User: What surface does this nanobody cover on its target, a Nudix hydrolase domain-containing protein from Candidatus Magasanikbacteria?

Target sequence: MKTIIAAGPVIIENEKVLLNKEQKDYGITRWLFPGGKKENNETPEETCTREVKEEMGIDIEIIRPLNTIERDDGDIHWILYHFLARRIGEIKPGVDIVEWGWFDIYHLPSDCSPNVITIINEYKNML

Starting nanobody: QVQLVESGGGLVQAGGSLRLSCAVSGRTSSIGSMGWFRQAPGKEREFVAGILWIGGGTYVADSAKGRFTISRDNAKNSVYLQMDSLKPEDTALYYCAANVKDLQYIPLKEKKYDYWGQGTQVTVSS

Modelled complex:
Amino acid sequence: MKTIIAAGPVIIENEKVLLNKEQKDYGITRWLFPGGKKENNETPEETCTREVKEEMGIDIEIIRPLNTIERDDGDIHWILYHFLARRIGEIKPGVDIVEWGWFDIYHLPSDCSPNVITIINEYKNML
Amino acid sequence: QVQLVESGGGLVQAGGSLRLSCAVSGRTSSIGSMGWFRQAPGKEREFVAGILWIGGGTYVADSAKGRFTISRDNAKNSVYLQMDSLKPEDTALYYCAANVKDLQYIPLKEKKYDYWGQGTQVTVSS
């Protein structure tokens, strides 16, 4: 079983979370937190910071970790790291970002990835 | 197996509207996403719009953005393409297609779609 590690920031302003849709070789994604796969010997925090810079053109200040989600998908074991974070700078989406926006954490789009739903529900329960 | 039957094509004047329907039957629980493609004479088949089966998220190609809307009626197992502000360059044979391999993406390439309808002609006159 191969393990793939991914990480991304959860950025919430005025009760709205930053999400994006990306064009992959296979097609257009569901709504996701910004983020992506770990490269080389990065920590999850380093992956998170690098990926959001690549995807959204911003720097971040990581506030604290949120829950890690582990899932099996065929022969792949996924480990998804999430970090509550504050953005620094204005969003400038990367070329592969086909859509992005701020979404009400109480009325998320129905086509969010499952981890978005899980993490935002847990965030709301901590308020 | 999934069967797809398009309807609703026809002749319409520029600026007009049409609504295409795709009736979906068979093993619909296997569907990840549905798409509309079109093929004008002498051109390659191109993606127009797609919809995720679960969750209902959509994506519309740039050439149709703001004019075309894809939707689904869960009760009737039908997918619709509402086409407004039609232009002569929208003249094409329109196909609905189903992807059963991936539940997480709306594929943009025709080779990613497993089942196809026979097509319905849309002709937009000036």
């Amino acid at each position: 079983m191969k393990t793939i590690i991914a990480a991304g920031p959860v950025i919430i302003e005025n009760e709205k979370v930053l999400l994006n849709k990306e064009q992959k070789d296979y097609g257009i994604t569901r709504w996701l937190f910004p983020g992506g796969k770990k490269e080389n010997n990065e920590t999850p925090e380093e992956t998170c910071t690098r990926e959001v810079k690549e995807e959204m053109g911003i720097d971040i200040e990581i506030i604290r970790p949120l829950n890690t989600i582990e899932r099996d998908d065929g022969d792949i074991h996924w480990i998804l790291y999430h970090f509550l974070a504050r953005r620094i700078g204005e969003i400038k989406p990367g070329v592969d970002i086909v859509e992005w926006g701020w979404f009400d954490i109480y009325h998320l789009p129905s086509d969010c990835s499952p981890n978005v739903i899980t993490i935002i529900n847990e965030y709301k329960n901590m308020l | 197996q999934v069967q797809l039957v398009e309807s609703g094509g026809g002749l319409v004047q520029a600026g007009g509207s049409l609504r295409l329907s795709c009736a979906v039957s068979g093993r619909t629980s296997s569907i990840g996403s549905m798409g509309w493609f079109r093929q004008a004479p002498g051109k390659e088949r191109e993606f127009v719009a797609g919809i995720l089966w679960i969750g209902g998220g959509t994506y519309v190609a740039d050439s149709a953005k703001g004019r075309f809307t894809i939707s689904r009626d869960n009760a009737k197992n039908s997918v619709y393409l509402q086409m407004d502000s039609l232009k002569p360059e929208d003249t094409a044979l329109y196909y609905c297609a189903a992807n059963v391999k991936d539940l997480q993406y709306i594929p943009l390439k025709e080779k990613k779609y497993d089942y196809w309808g026979q097509g319905t002609q849309v002709t937009v006159s000036s």

Reply: It covers the target's strand and loop residues from Gln23 to Arg30 and reaches a second loop at Ser110. The binder's CDR3 lies along the first stretch, while CDR2 meets target Ile28, Arg30, Val98 and Ser110. Numbering is sequential along each chain, with no antibody scheme. All structures and binding effects here are computed, not measured.

User: The first trial is K112Y, in CDR3. What does it do?

Reply: Binder Lys112 has no consistent contact with the target. The replacement leaves predicted binding about the same, so the start remains the running best. The new tyrosine rests against target Tyr26, a contact that apparently adds little here.

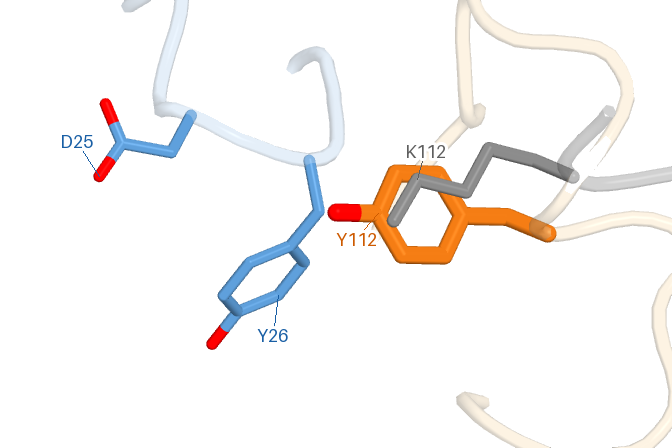
K112Y near target Asp25 and Tyr26, with the old side chain in gray, the new one in orange and target residues in blue. The close-ups each come from a single predicted structure, whose polar contacts are dashed; the text follows the consensus of the predictions, so the two can differ.

User: What about N99D/K109P?

Reply: Neither Asn99 nor Lys109, both in CDR3, touches the target steadily. The pair is a large predicted loss and is dropped. The variant cannot be placed reliably, so contacts offer no explanation. Either the new charge or the rigid proline might alter the loop's shape.

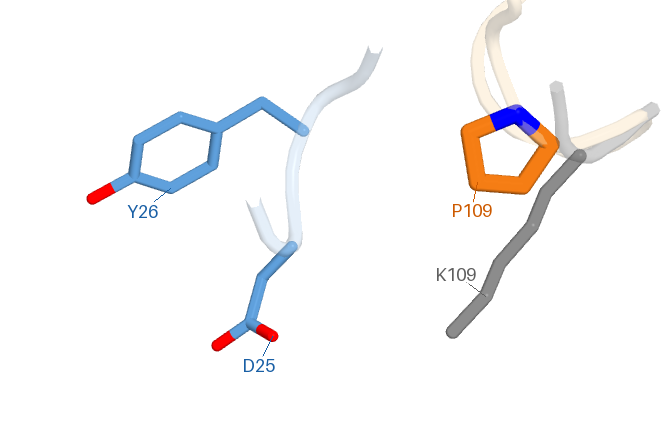
K109P near target Asp25 and Tyr26, with the variant superimposed on the earlier design.

User: How does I54F/G57S fare in CDR2?

Reply: Binder Ile54 hydrogen-bonds through its backbone to target Arg30, and Gly57 only grazes target Lys21 and Asp111. Together the replacements are computed to be strongly unfavorable and are not kept. No dependable binding arrangement emerges. Both add bulk and could crowd the loop, but neither can be singled out.

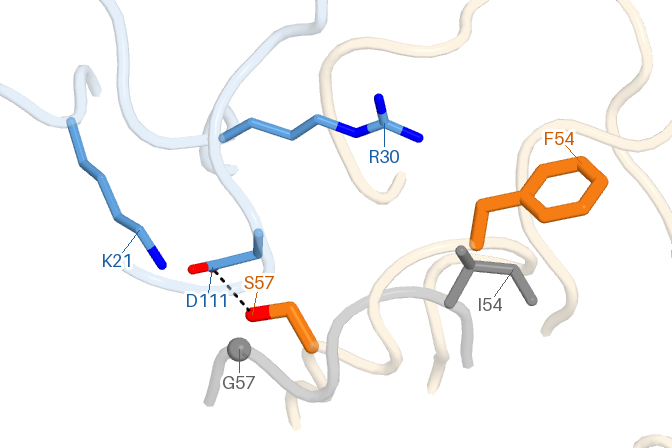
I54F/G57S with target Lys21, Arg30 and Asp111.

User: And G55N?

Reply: The backbone of binder Gly55, in CDR2, hydrogen-bonds to target Ser110. Asparagine is predicted to diminish binding sharply, so glycine stays. The modelled complex is too uncertain to show new contacts. Glycine fits tight spaces and adopts backbone angles that strain other residues, and either property may matter here.

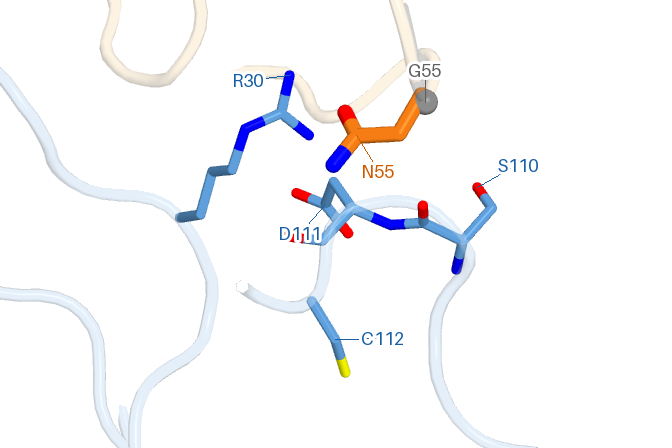
G55N overlaid on the earlier design, with target Arg30, Ser110, Asp111 and Cys112.

User: What does G55E do at the same position?

Reply: It again removes the glycine bonded to target Ser110. The result is a large predicted loss, and the running best is unchanged. This variant also has no trustworthy placement. Since a neutral and an acidic side chain both fare badly, losing glycine seems a likelier cause than charge alone.

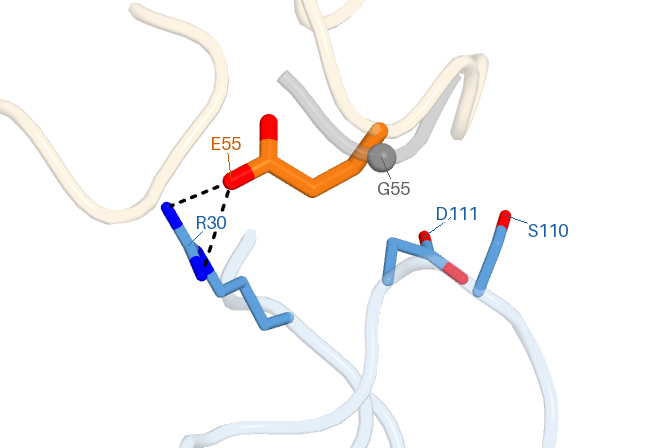
G55E with target Arg30, Ser110 and Asp111.

User: What happens with L103P?

Reply: Leu103, in CDR3, uses its backbone to hydrogen-bond to target Arg30. Proline is computed to be favorable, and this design becomes the running best. The same bond persists, so the contacts do not explain the gain. Proline restricts backbone rotation and may hold the loop nearer its bound shape.

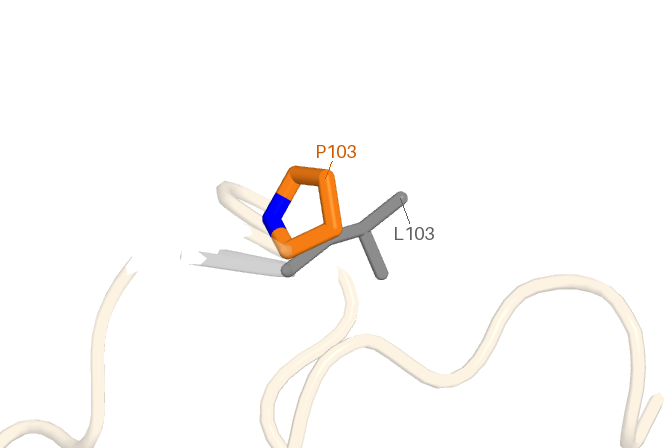
L103P, with no target residue near enough to be drawn.

User: How about L52S on that design?

Reply: Leu52, in CDR2, lies against target Arg30. Serine is predicted to diminish binding greatly and is discarded. The binder's position becomes uncertain. An arginine offers a long, partly nonpolar surface, which a small polar serine probably cannot cover as leucine does.

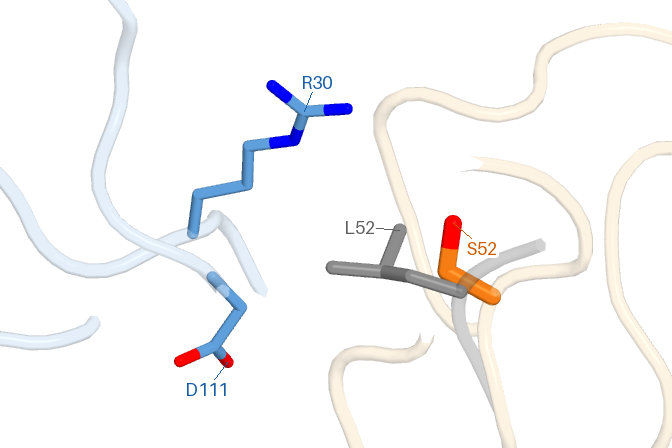
L52S with target Arg30 and Asp111.

User: What comes of Q104E/K112Y?

Reply: In the running best, CDR3's Gln104 hydrogen-bonds to target Arg30, including backbone to backbone, and binder Lys112 now leans on target Tyr26. The pair is a predicted gain, and both replacements join L103P in the running best.

Glu104 forms a salt bridge with target Arg30, while Tyr112 keeps the contact with target Tyr26. Glutamate is about the size of glutamine but complements the arginine's positive charge. That is a plausible source of the gain, given that K112Y alone is neutral in the starting design, though Q104E is not tested by itself.

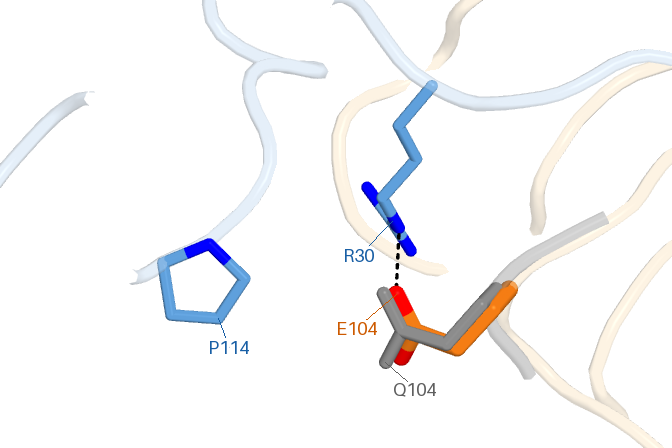
Q104E with target Arg30 and Pro114.

User: And P107K?

Reply: Pro107, in CDR3, only brushes target Tyr26 and Gly27. Lysine is computed to be highly unfavorable, so proline is retained. There is no reliable complex to inspect. With so little direct contact, the proline may serve mainly to shape the loop and position its neighbors.

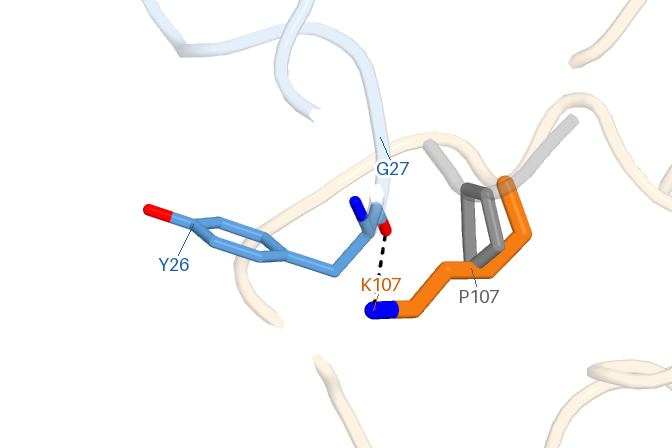
P107K with target Tyr26 and Gly27.

User: What is the effect of Y105W/Y112S?

Reply: In CDR3, Tyr105 nestles against target Lys24, Tyr26, Gly27 and Thr29, and Tyr112 against target Tyr26. The combination brings a large predicted loss and is set aside.

Trp105 still touches target Tyr26 and Gly27 and adds a hydrogen bond to the Tyr26 backbone, but loses Lys24 and Thr29. Binder Ser112 makes no lasting contact. The reduced packing probably outweighs the new bond, although the cost cannot be divided between the replacements.

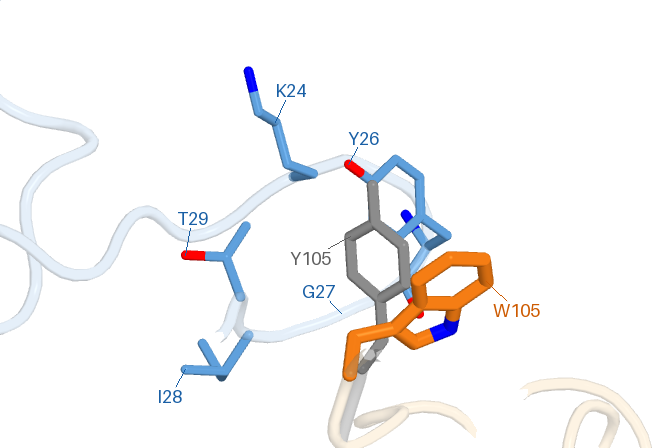
Y105W with target Lys24, Tyr26, Gly27, Ile28 and Thr29.

User: How does Y105I/I106P compare with the running best?

Reply: Binder Tyr105 covers the patch just described, and Ile106 pairs its backbone with that of target Ile28. These replacements are predicted to diminish binding severely, and neither is kept. The variant has no well-defined position. Proline lacks the amide hydrogen that backbone pairing can require, and isoleucine lacks tyrosine's broad ring, so either could be responsible.

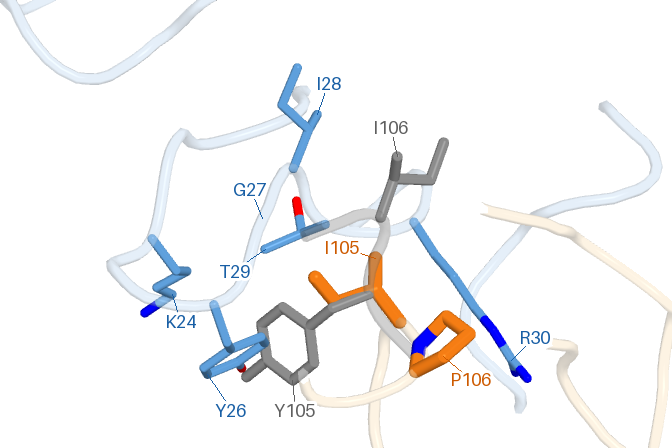
Y105I/I106P with target Lys24 and Tyr26 through Arg30.

User: Back in CDR2, what does L52F do?

Reply: Binder Leu52 still sits against target Arg30. Phenylalanine is predicted to boost binding and enters the running best. It contacts both Thr29 and Arg30 of the target, and binder Glu104 gains a hydrogen bond to target Ser113. Taken with the serine result, this suggests that the site rewards a larger nonpolar surface.

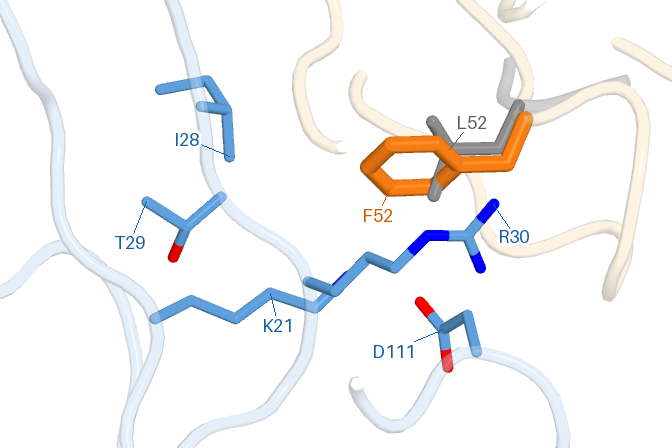
L52F with target Lys21, Ile28, Thr29, Arg30 and Asp111.

User: What does G55E do in this background?

Reply: Binder Gly55 retains its backbone bond to target Ser110. Glutamate is computed to be unfavorable, less severely than in the starting design, and is not adopted.

Glu55 keeps that bond, forms a salt bridge with target Arg30 and touches target Ser110 and Asp111. Meanwhile, binder Phe52 trades target Thr29 for Asp111, and binder Ile54 and Glu104 lose their backbone bonds to Arg30. The new charge pair seems to come at the expense of the existing network around that arginine.

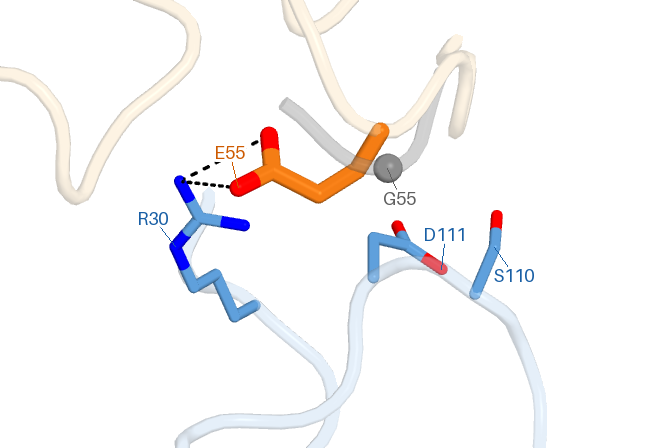
G55E beside target Arg30, Ser110 and Asp111.

User: And the shorter acid, G55D?

Reply: The starting point is the same glycine, bonded to target Ser110. Aspartate gives a large predicted loss, so the running best stands. Asp55 forms a salt bridge with target Arg30 but lacks the Ser110 bond. Binder Ile54 and Glu104 again lose their backbone bonds to Arg30, and Glu104 also lets go of target Ser113. A new contact between binder Tyr105 and target Ile28 apparently cannot compensate.

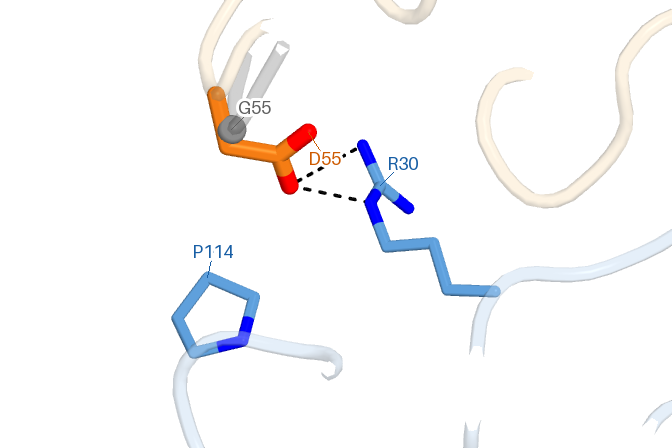
G55D with target Arg30 and Pro114, the earlier binder superimposed on the variant's position.

User: What about Y112F?

Reply: Binder Tyr112 rests on target Tyr26. Predicted binding is essentially unchanged, and the running best keeps tyrosine. Phenylalanine makes the same contact, suggesting that the hydroxyl contributes little.

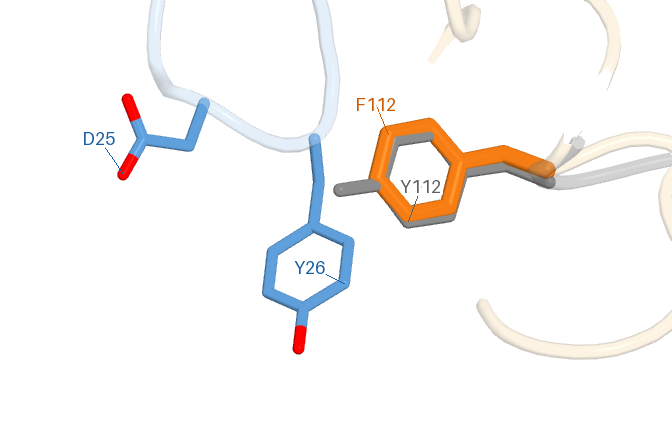
Y112F with target Asp25 and Tyr26.

User: Which design is best overall?

Reply: It is the one carrying L52F/L103P/Q104E/K112Y, a large predicted gain over the start, with a confidently modelled interface.

Final sequence: QVQLVESGGGLVQAGGSLRLSCAVSGRTSSIGSMGWFRQAPGKEREFVAGIFWIGGGTYVADSAKGRFTISRDNAKNSVYLQMDSLKPEDTALYYCAANVKDPEYIPLKEKYYDYWGQGTQVTVSS

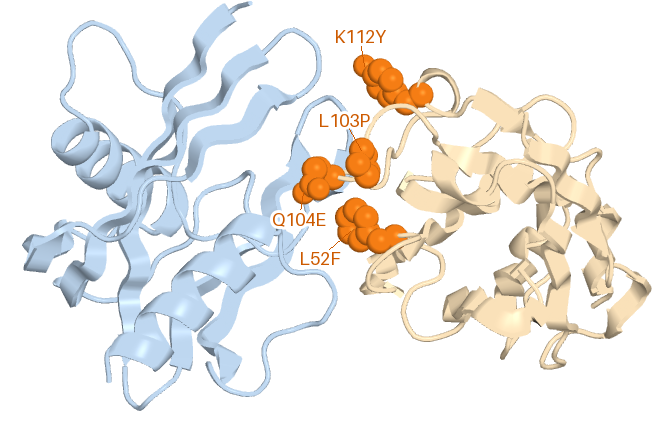
The whole final complex, with the target in pale blue, the binder in pale orange and side chains that differ from the start as orange spheres.

User: What does this target want from a binder?

Reply: The predictions favor surrounding target Arg30 with a large nonpolar side chain at binder position 52, glutamate at 104, and backbone hydrogen bonds from 54, 103 and 104. Along the neighboring stretch, they favor broad packing by binder Tyr105 and backbone pairing between Ile106 and target Ile28, which binder Tyr59 and Leu108 also touch. In the final model, binder Lys109 forms a salt bridge with target Asp25, and either tyrosine or phenylalanine at 112 suits target Tyr26.

Loop shape appears to matter too, with glycine preferred at binder position 55 and proline at 103 and 107. The predictions argue against a small polar residue at 52 and, less clearly because they come in paired replacements, against proline at 106 or 109. They also disfavor an acid at 55, where an added salt bridge comes with the loss of backbone bonds to target Arg30.